Client: The target is a DUF6883 domain-containing protein, or possibly one domain of it: MNINFLPNADKAQVGHEKIIKYLLSESHPDGRAKAVFFIKSGFTVKQWDVLAESLRKHGIIYPVVKTVKSEYGVRYCIEGPIETPNGSNPNIRTVWIVEEGCTKPRLITAYPVRRKE

The starting nanobody, numbered sequentially along its chain, is: EVQLVESGGGLVQPGRSLTLSCAASGFSVSTDLMGWYRQAPGKQRELVAAILRGNTRIADSVKGRFTISRDNAKNSIYLQMNSLRPEDTALYYCAAHRGAAPLDYWGQGTQVTVSS

Computed backbone of the complex, before any changes:
Amino acid sequence: MNINFLPNADKAQVGHEKIIKYLLSESHPDGRAKAVFFIKSGFTVKQWDVLAESLRKHGIIYPVVKTVKSEYGVRYCIEGPIETPNGSNPNIRTVWIVEEGCTKPRLITAYPVRRKE
Amino acid sequence: EVQLVESGGGLVQPGRSLTLSCAASGFSVSTDLMGWYRQAPGKQRELVAAILRGNTRIADSVKGRFTISRDNAKNSIYLQMNSLRPEDTALYYCAAHRGAAPLDYWGQGTQVTVSS
Repeated sequence: MNINFLPNADKAQVGHEKIIKYLLSESHPDGRAKAVFFIKSGFTVKQWDVLAESLRKHGIIYPVVKTVKSEYGVRYCIEGPIETPNGSNPNIRTVWIVEEGCTKPRLITAYPVRRKE
Repeated sequence: EVQLVESGGGLVQPGRSLTLSCAASGFSVSTDLMGWYRQAPGKQRELVAAILRGNTRIADSVKGRFTISRDNAKNSIYLQMNSLRPEDTALYYCAAHRGAAPLDYWGQGTQVTVSS
């Protein structure tokens, strides 16, 4: 079975607003549980770029576990441990999209995944 | 001060092998995402191989021919290039993913030319 990786991962985008207003925002109704998780892992809003880099590294080095095509582009799900400030390095899924007509991936979301048995 | 110094490039015939070396100073290669990139004339720079701890990624275009490795004692990473082809001709760069930018630090590059 071929192992696939996120195309153009070295050029992937992790937006400042995605970090500040979603992944590290405990007041965001859809992202609060994710924010609690990342804050517990040692990430802070003040150093938002640390989380952004950890997510980009995750997208570069770990293989794609799921690909979903749509009319809006191709979504790639990637699973593996994320490097965290507290050193726990928990297993997460990052979800990326390469939009139709684009070449660079953009982060959609990230969240913890349970250990596999 | 972070420095990355590549070596090992050269002119080789198709089918031959080369090993590129990247010596790092100012940080440890054991804990950072390190990569080999290449850029041929008129083309965009592309990721060839990456390593982070025990995990590696090899570009599809060179899978089965190139391998990346790390030597923590020498604070270096290597790119073993086997079965070289003319299309592998490029300037090869070592890079480290540091800070806010994904590739903050680049070496000067080492030229690999594959020609009969």

Where does it sit?

Consultant: Against a target helix bearing E53, R56, K57, I60 and I61, and loops carrying F5, D10, Y62 and E83. All structures and binding effects here come from computer prediction, not laboratory measurement.

Client: The first step is L52V/H97D. Binder L52 rests on target I61 and E83, while H97 grazes target R56, K57 and I60. What happens?

Consultant: It is expected to be a far weaker binder than the reference, our best design so far. No reliable pose emerges, so the cause is unclear.

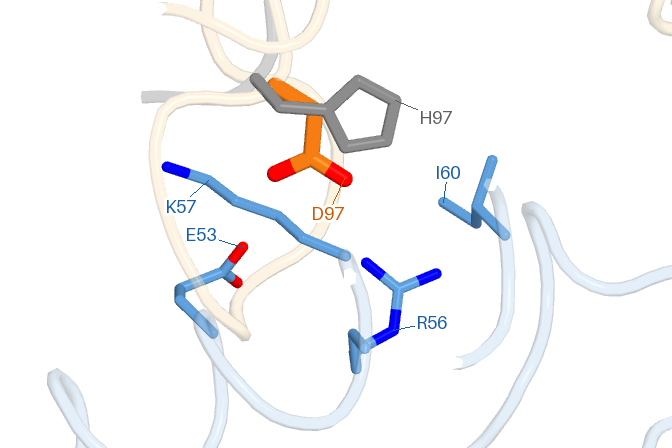
H97D overlaid on the earlier pose, with the old side chain gray, the new one orange, and target E53, R56, K57 and I60 blue. Here and below, any dashes link polar atoms that lie close in one sampled model; the text follows the consensus of the predictions, so the two can differ.

Client: And L33W/R53K? Binder L33 lies against target K57, I60 and I61, and R53 forms a salt bridge with target E83.

Consultant: Affinity is expected to fall sharply, and the pose is uncertain. Tryptophan may crowd the helix, or lysine may pair less well with E83.

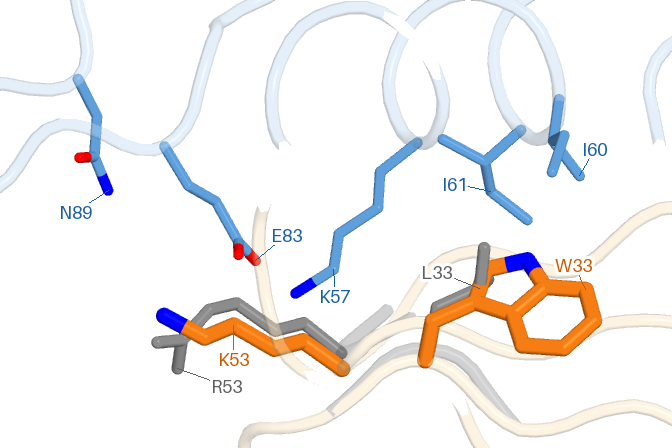
L33W/R53K overlaid on the earlier pose, near target K57, I60, I61 and E83.

Client: What about L33Y/A100L/A101T/P102N? Besides L33 on the helix, only A100 has a steady partner, target D49.

Consultant: Expected affinity is about unchanged, so the reference stays. The pose shifts: Y33 loses target I61, L100 meets target E83, T84 and P85, and N102 hydrogen-bonds to target D49. Gains and losses may cancel.

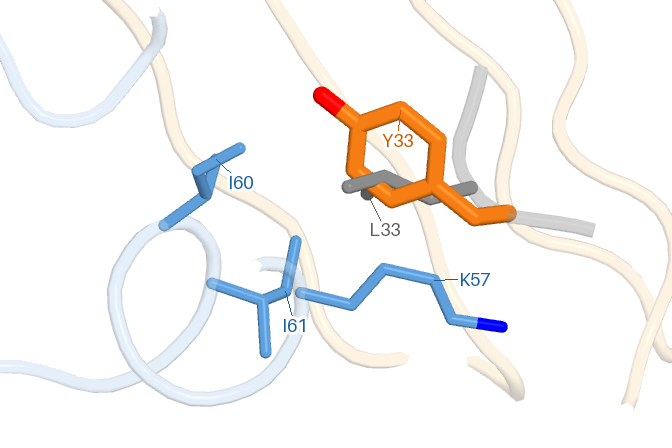
L33Y beside target K57, I60 and I61.

Client: T31E/L33G/A50L/I51L? It replaces L33 again, plus three residues that brush target E83, I60 or I61.

Consultant: A much weaker binder is expected, with no dependable placement. Losing leucine's hydrophobic contact could contribute, but no substitution is isolated.

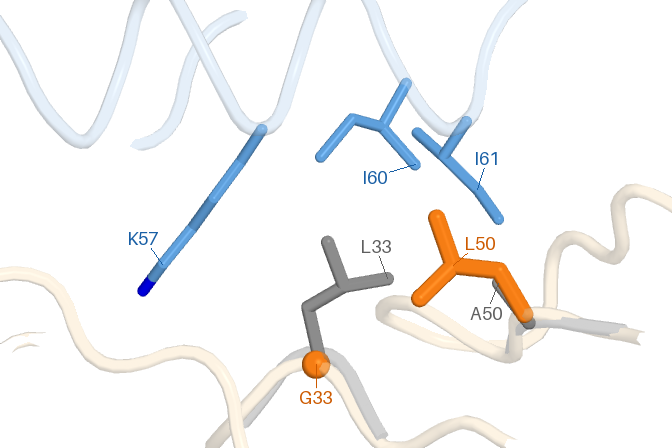
L33G/A50L overlaid on the earlier pose, near target K57, I60 and I61.

Client: H97E/A100Y/A101R/P102Y changes CDR3, where H97 skims the helix and A100 meets target D49. The result?

Consultant: It is expected to reduce affinity greatly. There is no trustworthy pose to explain why.

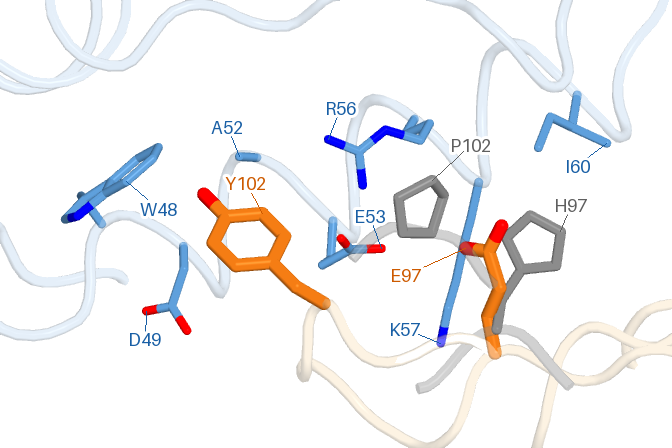
H97E/P102Y near target D49, E53, R56 and K57.

Client: And A101G? Binder A101 has no lasting target contact.

Consultant: This is expected to enhance affinity and becomes the reference. The G101 backbone hydrogen-bonds to target K57, perhaps because glycine permits a loop shape that alanine disfavors.

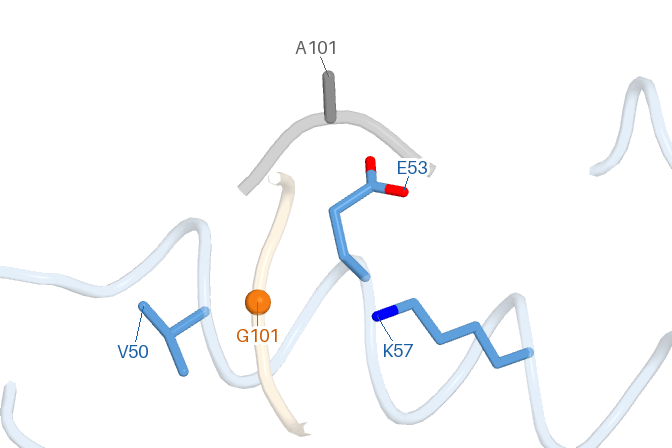
A101G near target V50, E53 and K57, with the old binder overlaid on the new pose.

Client: What of H97Y/R98G? Binder H97 now leans on target K57, with which R98 makes a backbone hydrogen bond.

Consultant: Expect a far weaker binder. Y97 contacts target E53, K57 and I60, and binder D32 gains a salt bridge to K57, but the backbone bond disappears. Another glycine may leave the loop too loose.

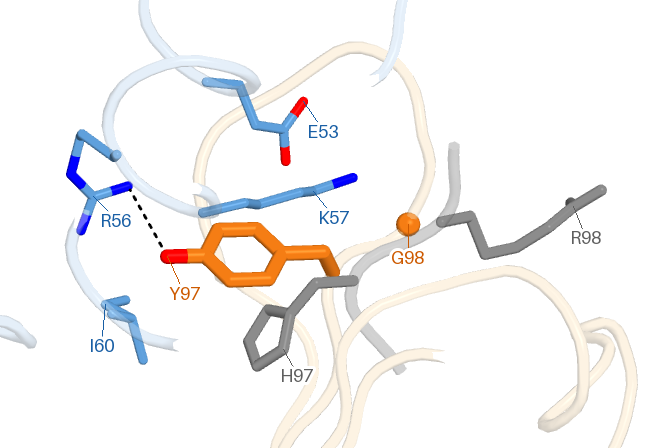
H97Y/R98G beside target E53, R56, K57 and I60.

Client: S28T/R57N/H97Y/P102G? Binder R57 touches target F5 and bonds to the backbone of target L6 and I60. H97 and P102 meet target K57 and V50 respectively, and S28 has no steady partner.

Consultant: It is expected to be a stronger binder, and all four carry forward. In a shifted pose, N57 hydrogen-bonds to the target backbone at N4 and I60, and Y97 lies against target E53 and K57. Binder L47 and A50 reach target F5, and Y37 bonds to target D10. The shorter asparagine may allow a closer fit, though the credit cannot be divided.

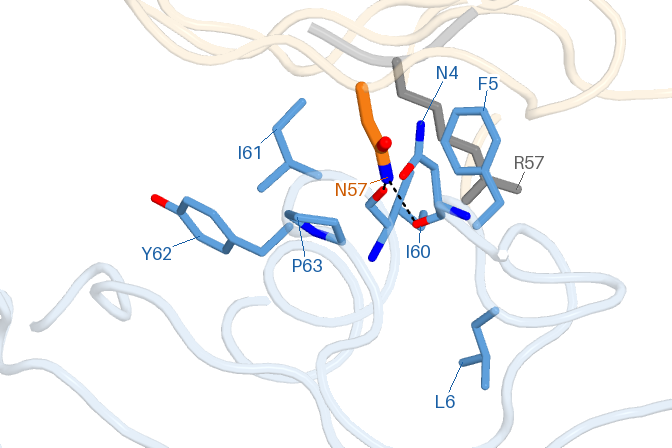
R57N among target N4, F5, L6, I60 and I61.

Client: How about L103N? Binder L103 only brushes target D10.

Consultant: Affinity is expected to hold level, leaving the reference in place. N103 finds no steady partner. Binder D60 gains a hydrogen bond to target N4 while Y37 loses its bond to target D10, possibly an even trade.

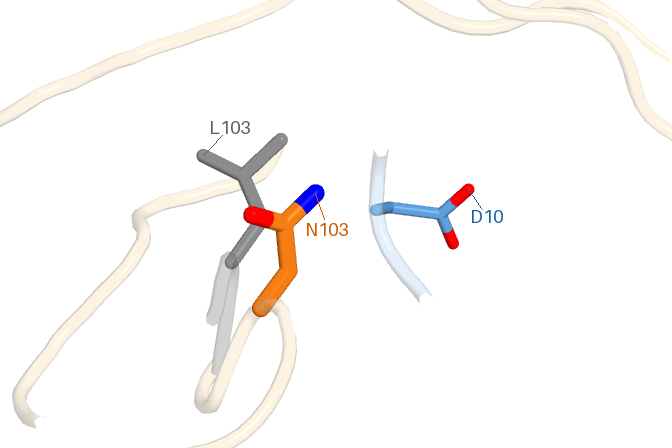
L103N beside target D10.

Client: And D32N/L103F, replacing that same leucine and D32, which lacks a steady contact?

Consultant: The pair is expected to enhance affinity and joins the reference. F103 settles against target D10 and I60, while N32 stays unengaged. Binder N57 adds a hydrogen bond to the target Y62 backbone and Y97 one to target E53, although two others are lost. The ring plausibly fills space beside the helix, but D32N may contribute.

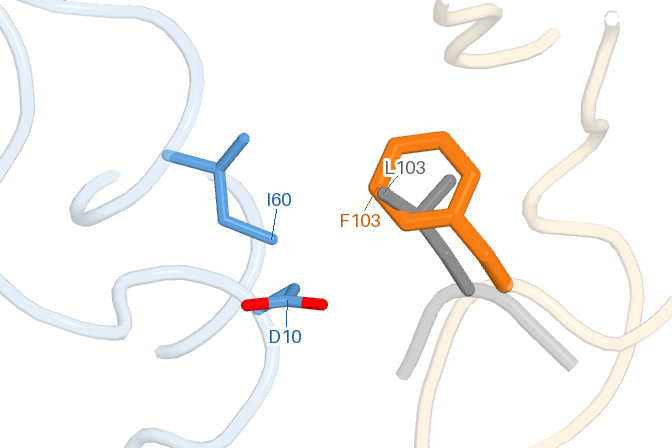
L103F beside target D10 and I60.

Client: R53I/N55V/N57F/G101N? Binder R53 pairs with target E83, N55 touches target Y62, N57 bonds to the target backbone, and G101 now makes a backbone bond with target E53.

Consultant: A large drop in affinity is expected. V55 and F57 make nonpolar contacts, but the salt bridge and those hydrogen bonds vanish. Hydrophobic surface apparently cannot replace them.

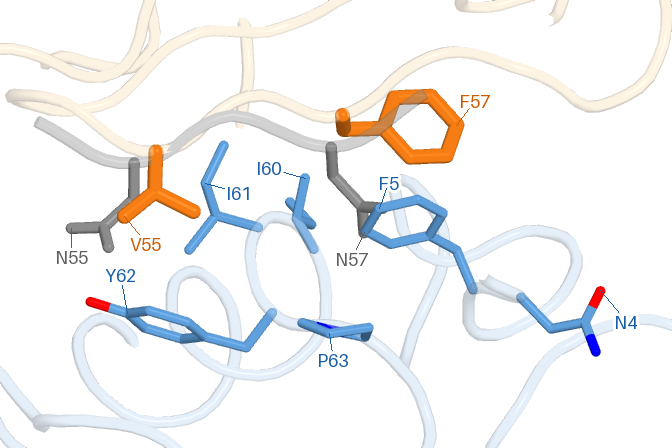
N55V/N57F near target N4, F5, I61 and Y62.

Client: What does F103Y do, given that F103 rests on target D10 and I60?

Consultant: It is expected to reduce affinity. Y103 keeps D10 but loses I60, so accommodating the hydroxyl may pull the ring off that hydrophobic side chain.

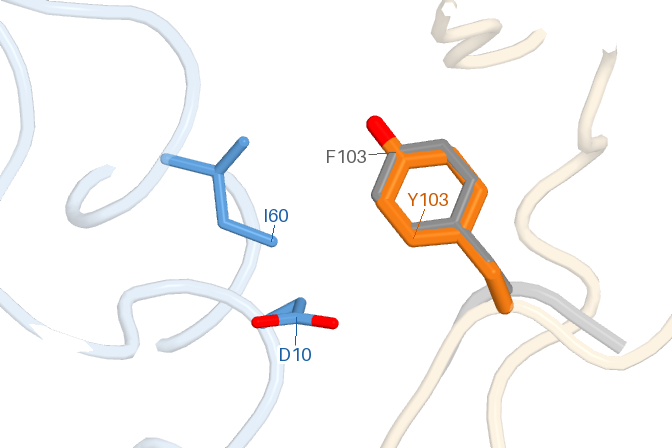
F103Y beside target D10 and I60.

Client: T56N/Y97R? Binder T56 grazes target I61, while Y97 hydrogen-bonds to target E53 and R56 and covers target K57 and I60.

Consultant: This is expected to be a much weaker binder, without a credible pose. Target R56 and K57 might repel arginine, though T56N could also matter.

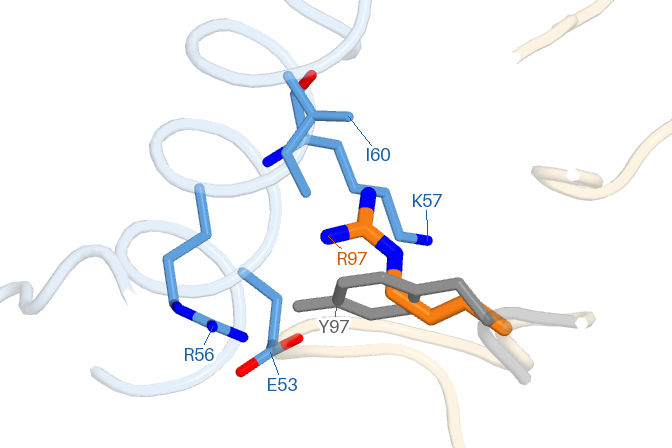
Y97R overlaid on the earlier pose, near target E53, R56, K57 and I60.

Client: And L33M/A50G? Binder L33 sits on target K57 and I60, and A50 on target F5.

Consultant: Expected affinity falls steeply. M33 keeps the helix contacts and adds target I61, but binder positions 47 and 50 lose target F5, and N57 loses target N4. Alanine's methyl may support that corner, although methionine could share the blame.

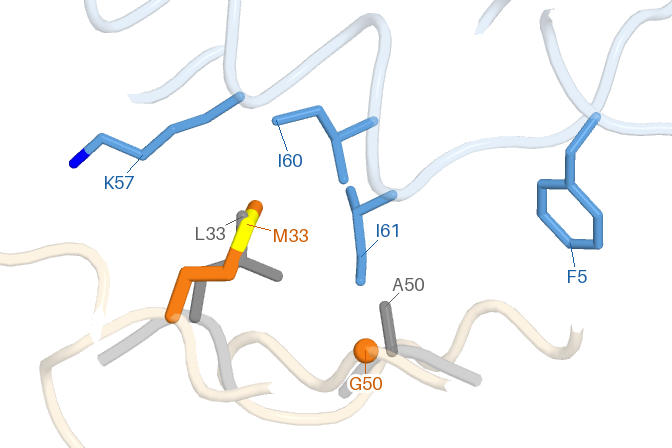
L33M/A50G near target F5, K57, I60 and I61.

Client: What about N57F alone? Binder N57 bonds to the target backbone at N4, I60 and Y62, nestling against target N4, F5 and I61.

Consultant: It is expected to reduce affinity severely, and no pose is reliable. Asparagine's amide can both donate and accept hydrogen bonds. A phenyl ring cannot replace those, and is probably too bulky.

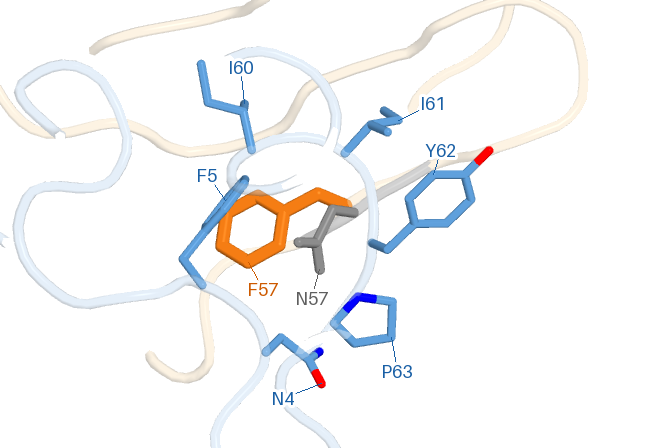
N57F overlaid on the earlier pose, near target N4, F5, I60 and Y62.

Client: Y97V? That tyrosine spans target E53, R56, K57 and I60.

Consultant: A weaker binder is expected. V97 only skims E53 and K57, presumably being too short, and has no hydroxyl for hydrogen bonding.

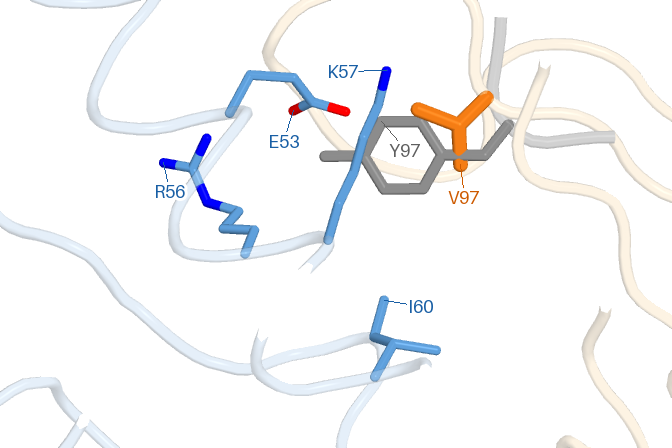
Y97V beside target E53, R56, K57 and I60.

Client: And L33K/A50G/L52M/N57G? Binder L33 and L52 cover the helix, A50 meets target F5, and N57 holds the target backbone.

Consultant: It is expected to be a far weaker binder, with no convincing placement. Losing the amide and putting lysine near target K57 are both plausible causes.

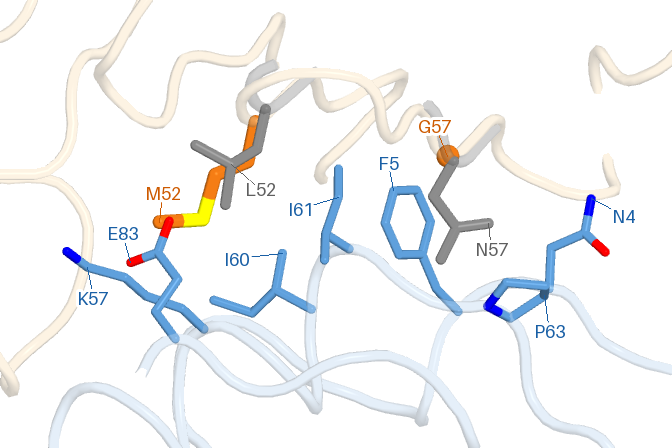
L52M/N57G overlaid on the earlier pose, near target N4, F5, I60 and I61.

Client: Which design is best overall?

Consultant: The one carrying S28T/D32N/R57N/H97Y/A101G/P102G/L103F: EVQLVESGGGLVQPGRSLTLSCAASGFTVSTNLMGWYRQAPGKQRELVAAILRGNTNIADSVKGRFTISRDNAKNSIYLQMNSLRPEDTALYYCAAYRGAGGFDYWGQGTQVTVSS

It is expected to be a far stronger binder than the start, and its interface is confidently predicted.

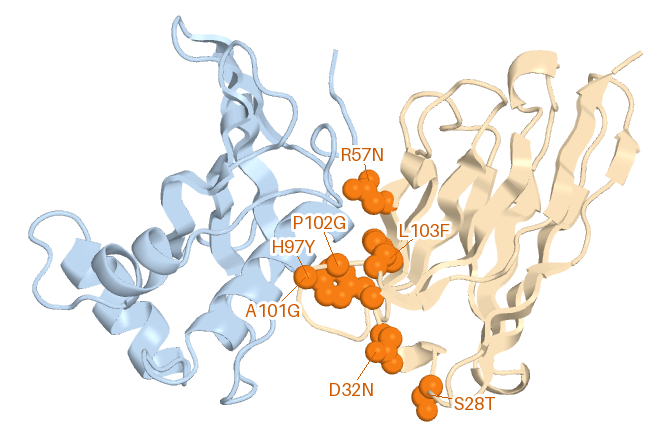
The final complex, with the target pale blue, the binder pale orange and side chains that differ from the start as orange spheres.

Client: So what does this target want?

Consultant: The predictions favor asparagine at binder position 57 to bond with the target backbone, tyrosine at 97 to span the helix and bond to target E53 and R56, and phenylalanine at 103 against target I60. Glycine suits position 101, where the backbone makes the contact. They also favor keeping binder L33 and L52 on the helix, L47 and A50 on target F5, and R53 paired with target E83, though none of these is changed in isolation.

They argue against phenylalanine at binder position 57, valine at 97 and tyrosine at 103. With less certainty, because the substitutions come in groups, they also disfavor charges at 33 or 97 and glycine at 33, 50 or 98.